The target is the UPF0482 protein YnfB from Escherichia coli.

Target sequence: ETNKLVIESGDSAQSRQRAAMEKEQWNDTRNLRQKVNKRTEKEWDKADAAFDNRDKCEQSANINAYWEPNTLRCLDRRTGRVIIP

Starting minibinder sequence: SNPFAFLSKEDQILLQNIFKIFEKLLGMSKDDGIKFIFSLAFYSEKDIQEIIDFLKKKGYIEEAEAFERIADFIKNNPDKGLEIVKEYRRKKQQ

Predicted starting complex, target first:
Amino acid sequence: ETNKLVIESGDSAQSRQRAAMEKEQWNDTRNLRQKVNKRTEKEWDKADAAFDNRDKCEQSANINAYWEPNTLRCLDRRTGRVIIP
Amino acid sequence: SNPFAFLSKEDQILLQNIFKIFEKLLGMSKDDGIKFIFSLAFYSEKDIQEIIDFLKKKGYIEEAEAFERIADFIKNNPDKGLEIVKEYRRKKQQ
């Protein structure tokens, strides 16, 4: 192999500097990234269940069942307790 | 239809910026962004503030302020978030 005198252009050095900064930025956000991704998935499962529960509550044969939109719960209008539609 | 039509025009634009920021910095896909916004109904105020602080730390002040308004709206109108779930499910079914 010939002698390797590396005379880098400004563009090449700039590219390596940018790549290093982007890698550091990605590593710096790791904890928030993992936390947000896990929370979003978990909370989406709750939201998906709430959507199904609204349908079940509204279609329930129980005439005392009503959907409370501020708390996303199916309640018994006589007792105020959560019911399973 | 537009699942974010309930937002002001300004906040819709800022939300698109937020999605781009989260894609670059958090690896959040477009689908994840939709799930994320609806999920805010179930986020604690502490967790929402952590995200606001993240945006401000990165210099995205207008986006942080818009995110706070959006989160406040979703938390005060959680049943409207279920319409986003409905629209999302329809898209997934093709």

All structures and binding effects here are model predictions, and experiments might show something different.

The first trial makes the binder edit E83W in helix 5, replacing a glutamate that forms a salt bridge with target R54. The edit is predicted to be neutral, and the starting design remains the current lead. The tryptophan cannot be placed reliably, but the result suggests that this salt bridge is dispensable.

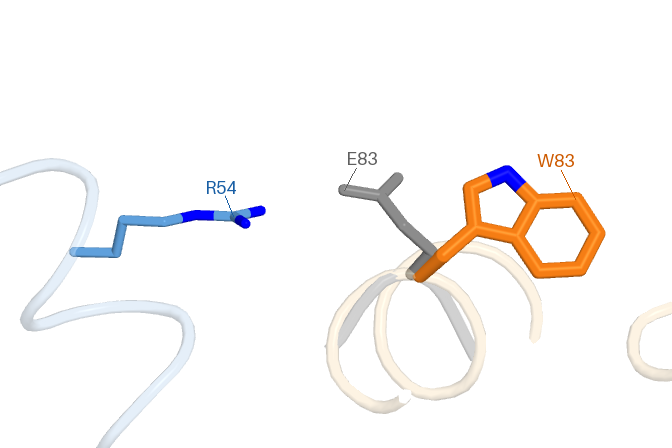
E83W is shown with target R54, with the old side chain in gray, the new one in orange and the target in blue. Throughout, dashed lines are the polar contacts of just the one model drawn; some don't hold up in repeat predictions, and the text doesn't count them.

The second trial combines Y43F/R89K. Binder Y43, in a loop, lies against target R39 and E43 and hydrogen-bonds to T40; binder R89, in helix 5, pairs with target D48 and D52 and touches F51. The combination is predicted to be neutral and is set aside. Phenylalanine gives up the hydrogen bonds and rests on target V36 and R39, while lysine preserves the salt bridges. Keeping the ring and the charge may be enough to maintain the fit.

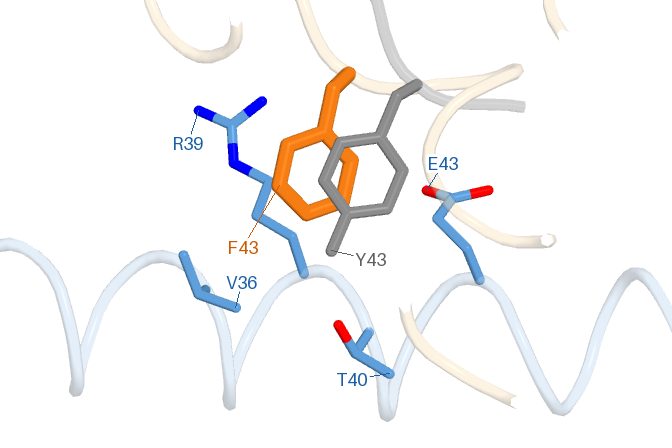
Y43F is shown with target V36, R39, T40 and E43.

Next, E83D shortens the acidic side chain that pairs with target R54. This is predicted to be slightly beneficial and gives the current lead. Aspartate retains the salt bridge, and nearby binder D79 gains a backbone hydrogen bond to the same arginine. The shorter side chain may let the arginine settle closer to helix 5.

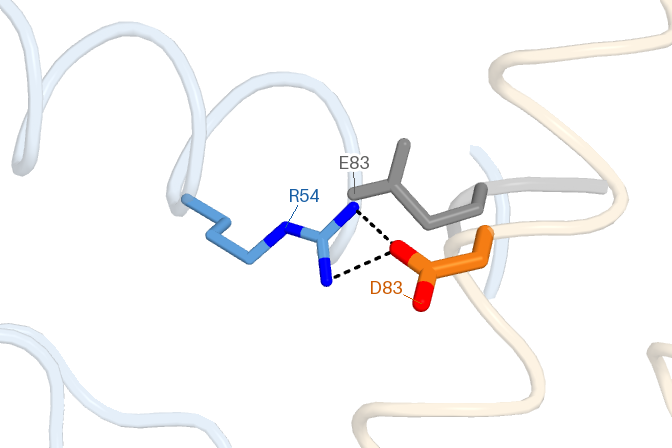
E83D is shown with target R54.

S39K lengthens a helix 2 residue that touches target E43. The predicted effect is neutral, so serine stays. Lysine extends along target T40, E43 and W44 and hydrogen-bonds to the backbone of T40 and E41. Meanwhile, binder I51 loses target V36 and binder V85 loses target W44, which may offset the gains.

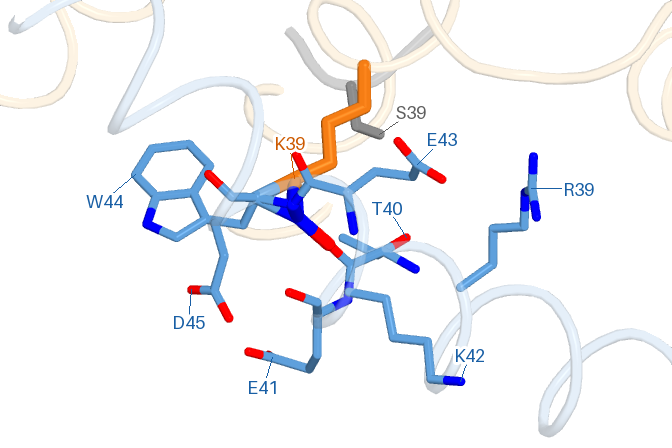
S39K is shown with target residues R39 through D45.

Y43F/S44P alters neighboring loop positions. In the current lead, binder Y43 touches target R39 and hydrogen-bonds to T40 and the backbone of V36, while binder S44 has no consistent partner. The pair is predicted to be beneficial and is carried forward. Phenylalanine lies across target R39, T40 and E43, proline also meets R39, and binder F42 gains target K46. Proline may stiffen the loop and present the rings to the aliphatic parts of these polar side chains. The earlier neutral pair containing Y43F hints at a role for proline, but neither edit is tested alone.

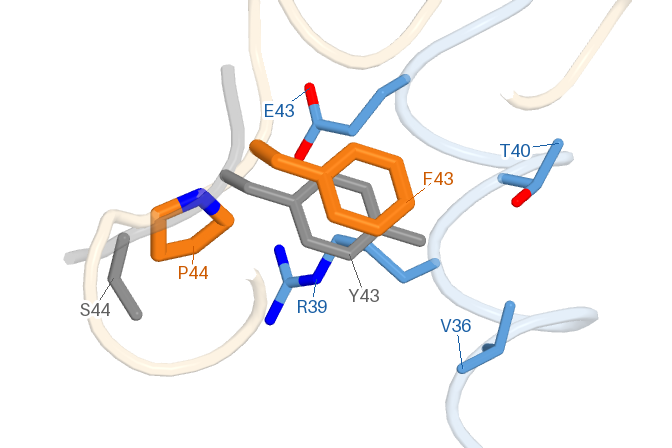
Y43F/S44P is shown with target V36, R39, T40 and E43.

In I51W/L82I, the old isoleucine in helix 3 touches target V36, and the old leucine in helix 5 sits among target A47, A50, F51 and R54. The pair is predicted to be deleterious and is dropped. Tryptophan adds target L32, and the new isoleucine keeps the leucine's partners, but binder L26 loses target L32 and binder F38 loses target W44. The indole may displace its neighbors, or the beta-branched isoleucine may suit its helical site less well.

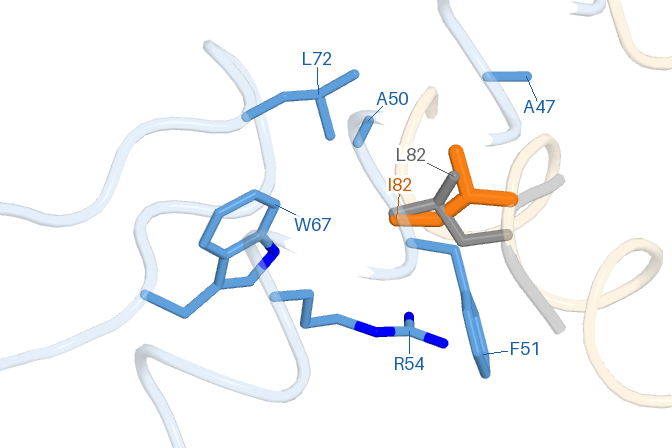
L82I is shown with target A47, A50, F51 and R54.

D47W/L82Y replaces that same leucine along with a helix 3 aspartate that forms a salt bridge with target R39. The predicted effect is deleterious, and the current lead stands. Neither new ring has a well-defined position, so the contacts offer no explanation. Loss of the charge pair and crowding at the leucine's site are both plausible.

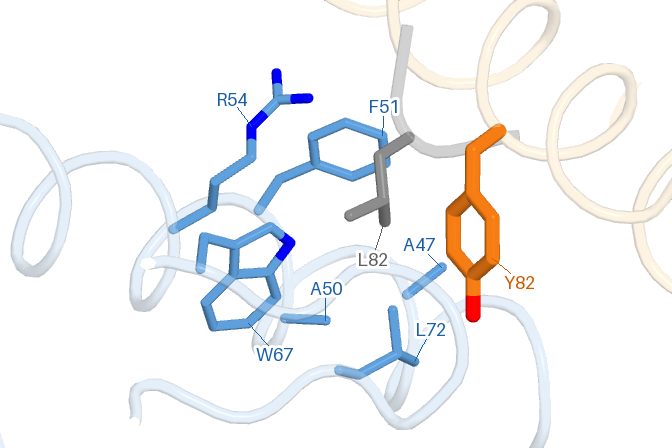
L82Y is shown with target A47, A50, F51 and R54.

L25S/F38L changes a helix 1 leucine that only grazes target T29 and R33, and a helix 2 phenylalanine that leans on target W44. Together they are predicted to be neutral and are not kept. Serine hydrogen-bonds to target Q25 and has a backbone hydrogen bond with T29, while the new leucine touches target W44 and A47. The added polar bonds may do little more than replace bonds to water.

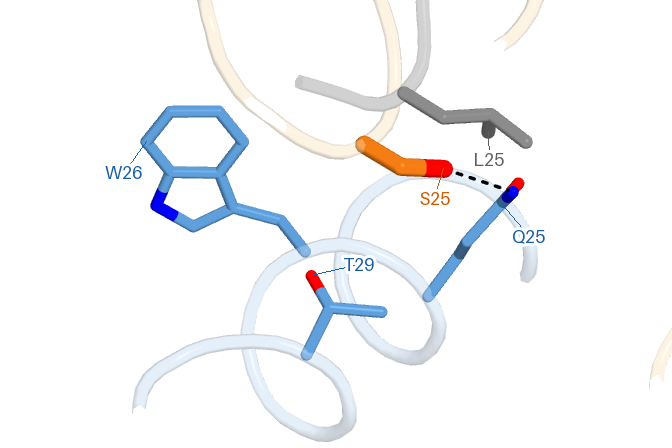
L25S is shown with target Q25, W26 and T29.

R89K now comes alone, replacing the arginine that touches target F51, pairs with D48 and D52, and hydrogen-bonds to the D48 backbone. It is predicted to be neutral, and arginine stays. Lysine retains only the contact with target F51 and the salt bridge to D48, suggesting that the fuller network adds little.

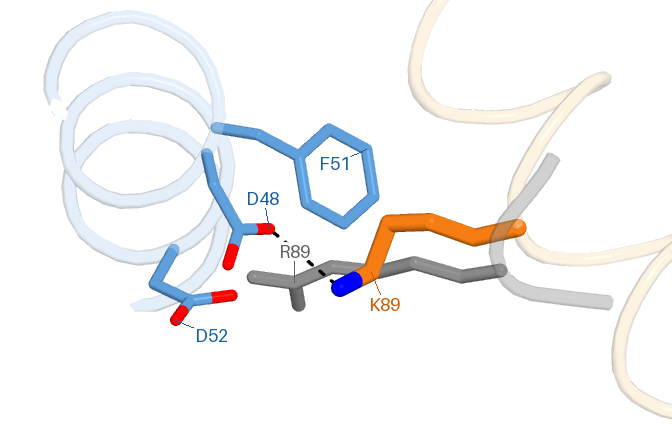
R89K is shown with target D48, F51 and D52.

L25Y/F36L edits the leucine at the edge of target T29 and R33, together with a helix 2 phenylalanine resting on target V36. This combination is predicted to be beneficial and becomes the current lead. Tyrosine lies along target Q25 and T29, with backbone hydrogen bonds to T29 and R33. Binder L36 and M28 now meet target T40, and binder L26 gains a backbone hydrogen bond to target N37. The region seems to seat more closely on the helical target surface, although the credit cannot be divided between the edits.

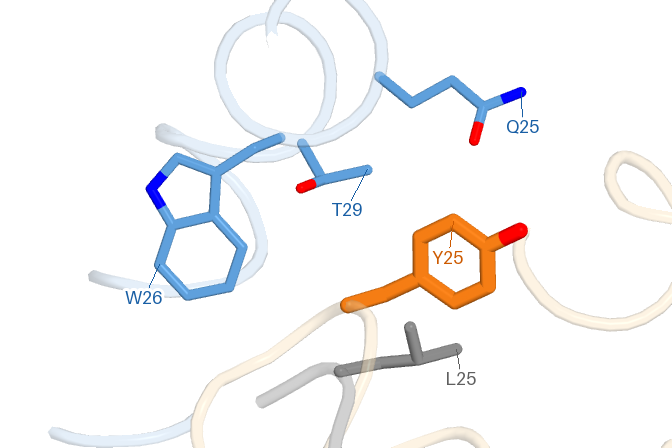
L25Y is shown with target Q25, W26 and T29.

F38A removes the helix 2 ring that lies against target W44. The edit is predicted to be strongly beneficial and is carried forward. Alanine still touches the tryptophan; binder D47 moves against target R39 and binder V85 reaches target A47, while binder L36 loses target T40. These modest shifts do not explain so large an effect. Perhaps a methyl group relieves crowding and lets the helices settle, whereas leucine, tried earlier with L25S, is still too bulky.

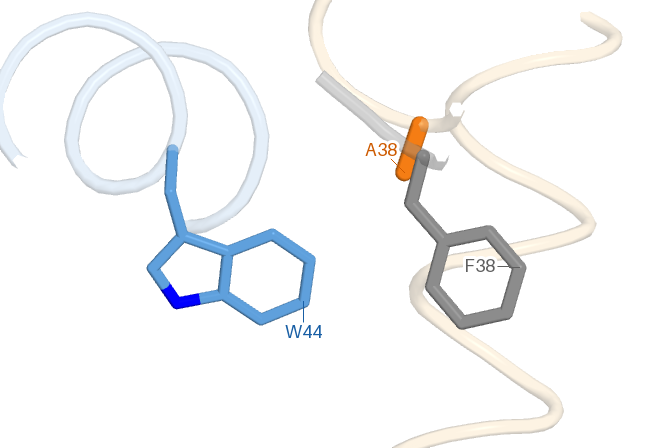
F38A is shown with target W44.

K86Q removes the charge from a helix 5 residue that flanks target F51. The predicted effect is neutral, and lysine is retained. Glutamine keeps that contact and adds a hydrogen bond to target R54. That arginine is already engaged by binder D79 and D83, so another partner may offer little.

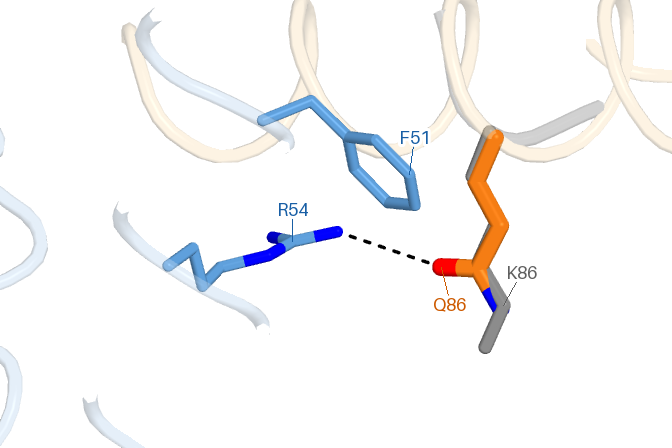
K86Q is shown with target F51 and R54.

V85M lengthens the adjacent residue, which sits among target W44, A47 and F51. It is predicted to be neutral, leaving the current lead unchanged. Methionine keeps these partners and reaches target D48, but binder R89 loses its hydrogen bond to that residue's backbone. The site appears to accommodate either nonpolar side chain.

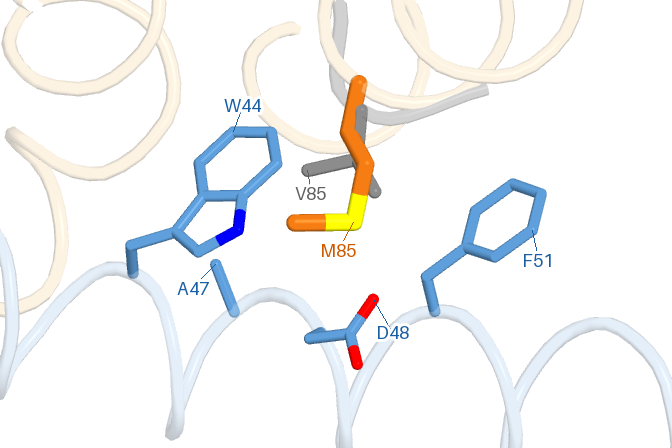
V85M is shown with target W44, A47, D48 and F51.

G27L/K35W replaces a loop glycine that brushes target W26 and R33, and a helix 2 lysine lying along target W44. The pair is predicted to be deleterious and is discarded. Leucine meets target R33 and the new tryptophan meets target W44. However, binder Y25 loses its backbone hydrogen bond to target T29, and binder M28 and D47 lose their packing against target T40 and R39, respectively. The loop may need glycine's flexibility, or the indole may crowd the interface.

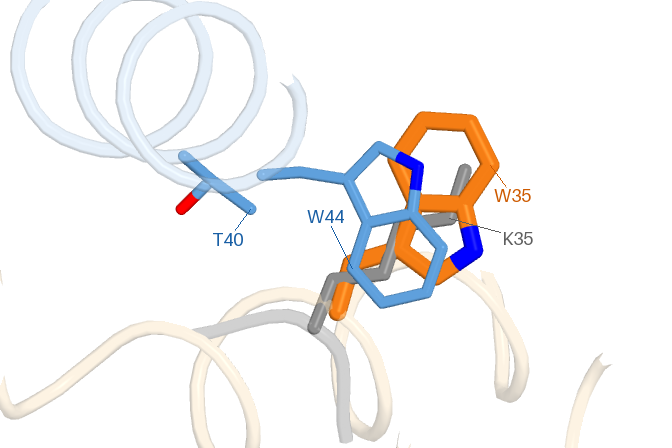
K35W is shown with target T40 and W44.

D47Q puts an amide in place of the aspartate paired with target R39. The edit is predicted to be neutral and is not adopted. Glutamine hydrogen-bonds to target R39 and the backbone of K35, and touches V36. These contacts may compensate for the salt bridge, so a negative charge does not seem essential here.

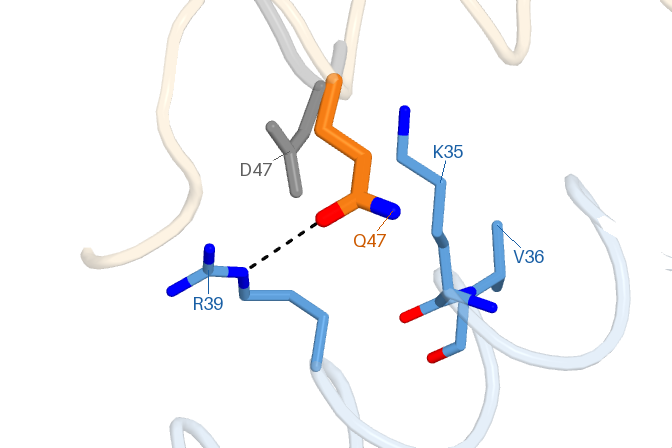
D47Q is shown with target K35, V36 and R39.

R89A truncates the arginine that engages target D48, F51 and D52. The predicted effect is neutral, and the current lead stands. Alanine makes no lasting contact with the target. In agreement with R89K, this suggests little net gain from these salt bridges, perhaps because desolvating the charges costs about as much as pairing them returns.

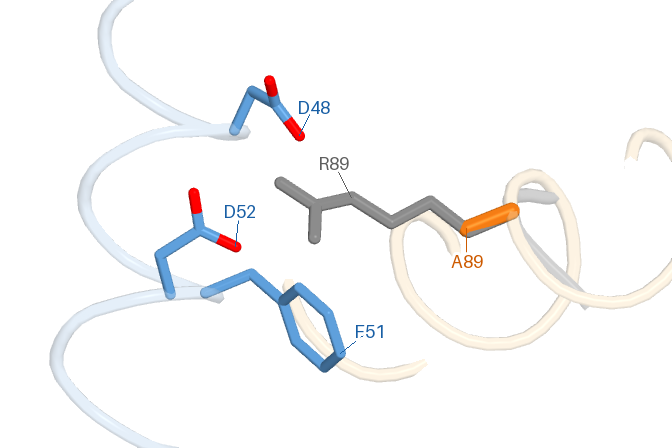
R89A is shown with target D48, F51 and D52.

The best design overall carries L25Y/F36L/F38A/Y43F/S44P/E83D. It is predicted to be far better than the start, and its interface is modeled with confidence.

Final sequence: SNPFAFLSKEDQILLQNIFKIFEKYLGMSKDDGIKLIASLAFFPEKDIQEIIDFLKKKGYIEEAEAFERIADFIKNNPDKGLDIVKEYRRKKQQ

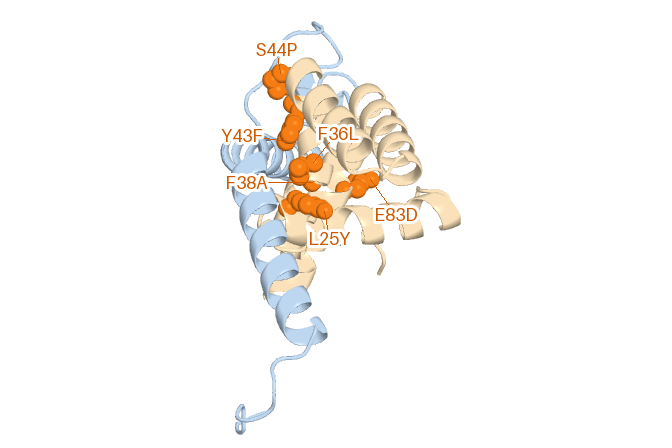
The final complex is shown with the target in pale blue, the binder in pale orange and the side chains that differ from the start as orange spheres.

The predictions favor a close, largely nonpolar fit along the target's helical surface. Binder position 38, facing target W44, does best with a small alanine. Binder L82 and V85 cover the patch around target A47 and F51, with methionine tolerated in place of the valine. Binder F43 with P44 is favored against target R39, and binder Y25 with L36 accompanies closer contact from target Q25 to N37.

Among polar positions, the predictions slightly favor a short acid at binder 83 opposite target R54, accept an acid or an amide at binder 47, and show little need for charge at binder 86 or 89. They disfavor the combinations I51W/L82I, D47W/L82Y and G27L/K35W, which all add bulk, though no single edit can be blamed. Added hydrogen bonds often bring no predicted benefit, and the largest predicted gain comes from making a side chain smaller.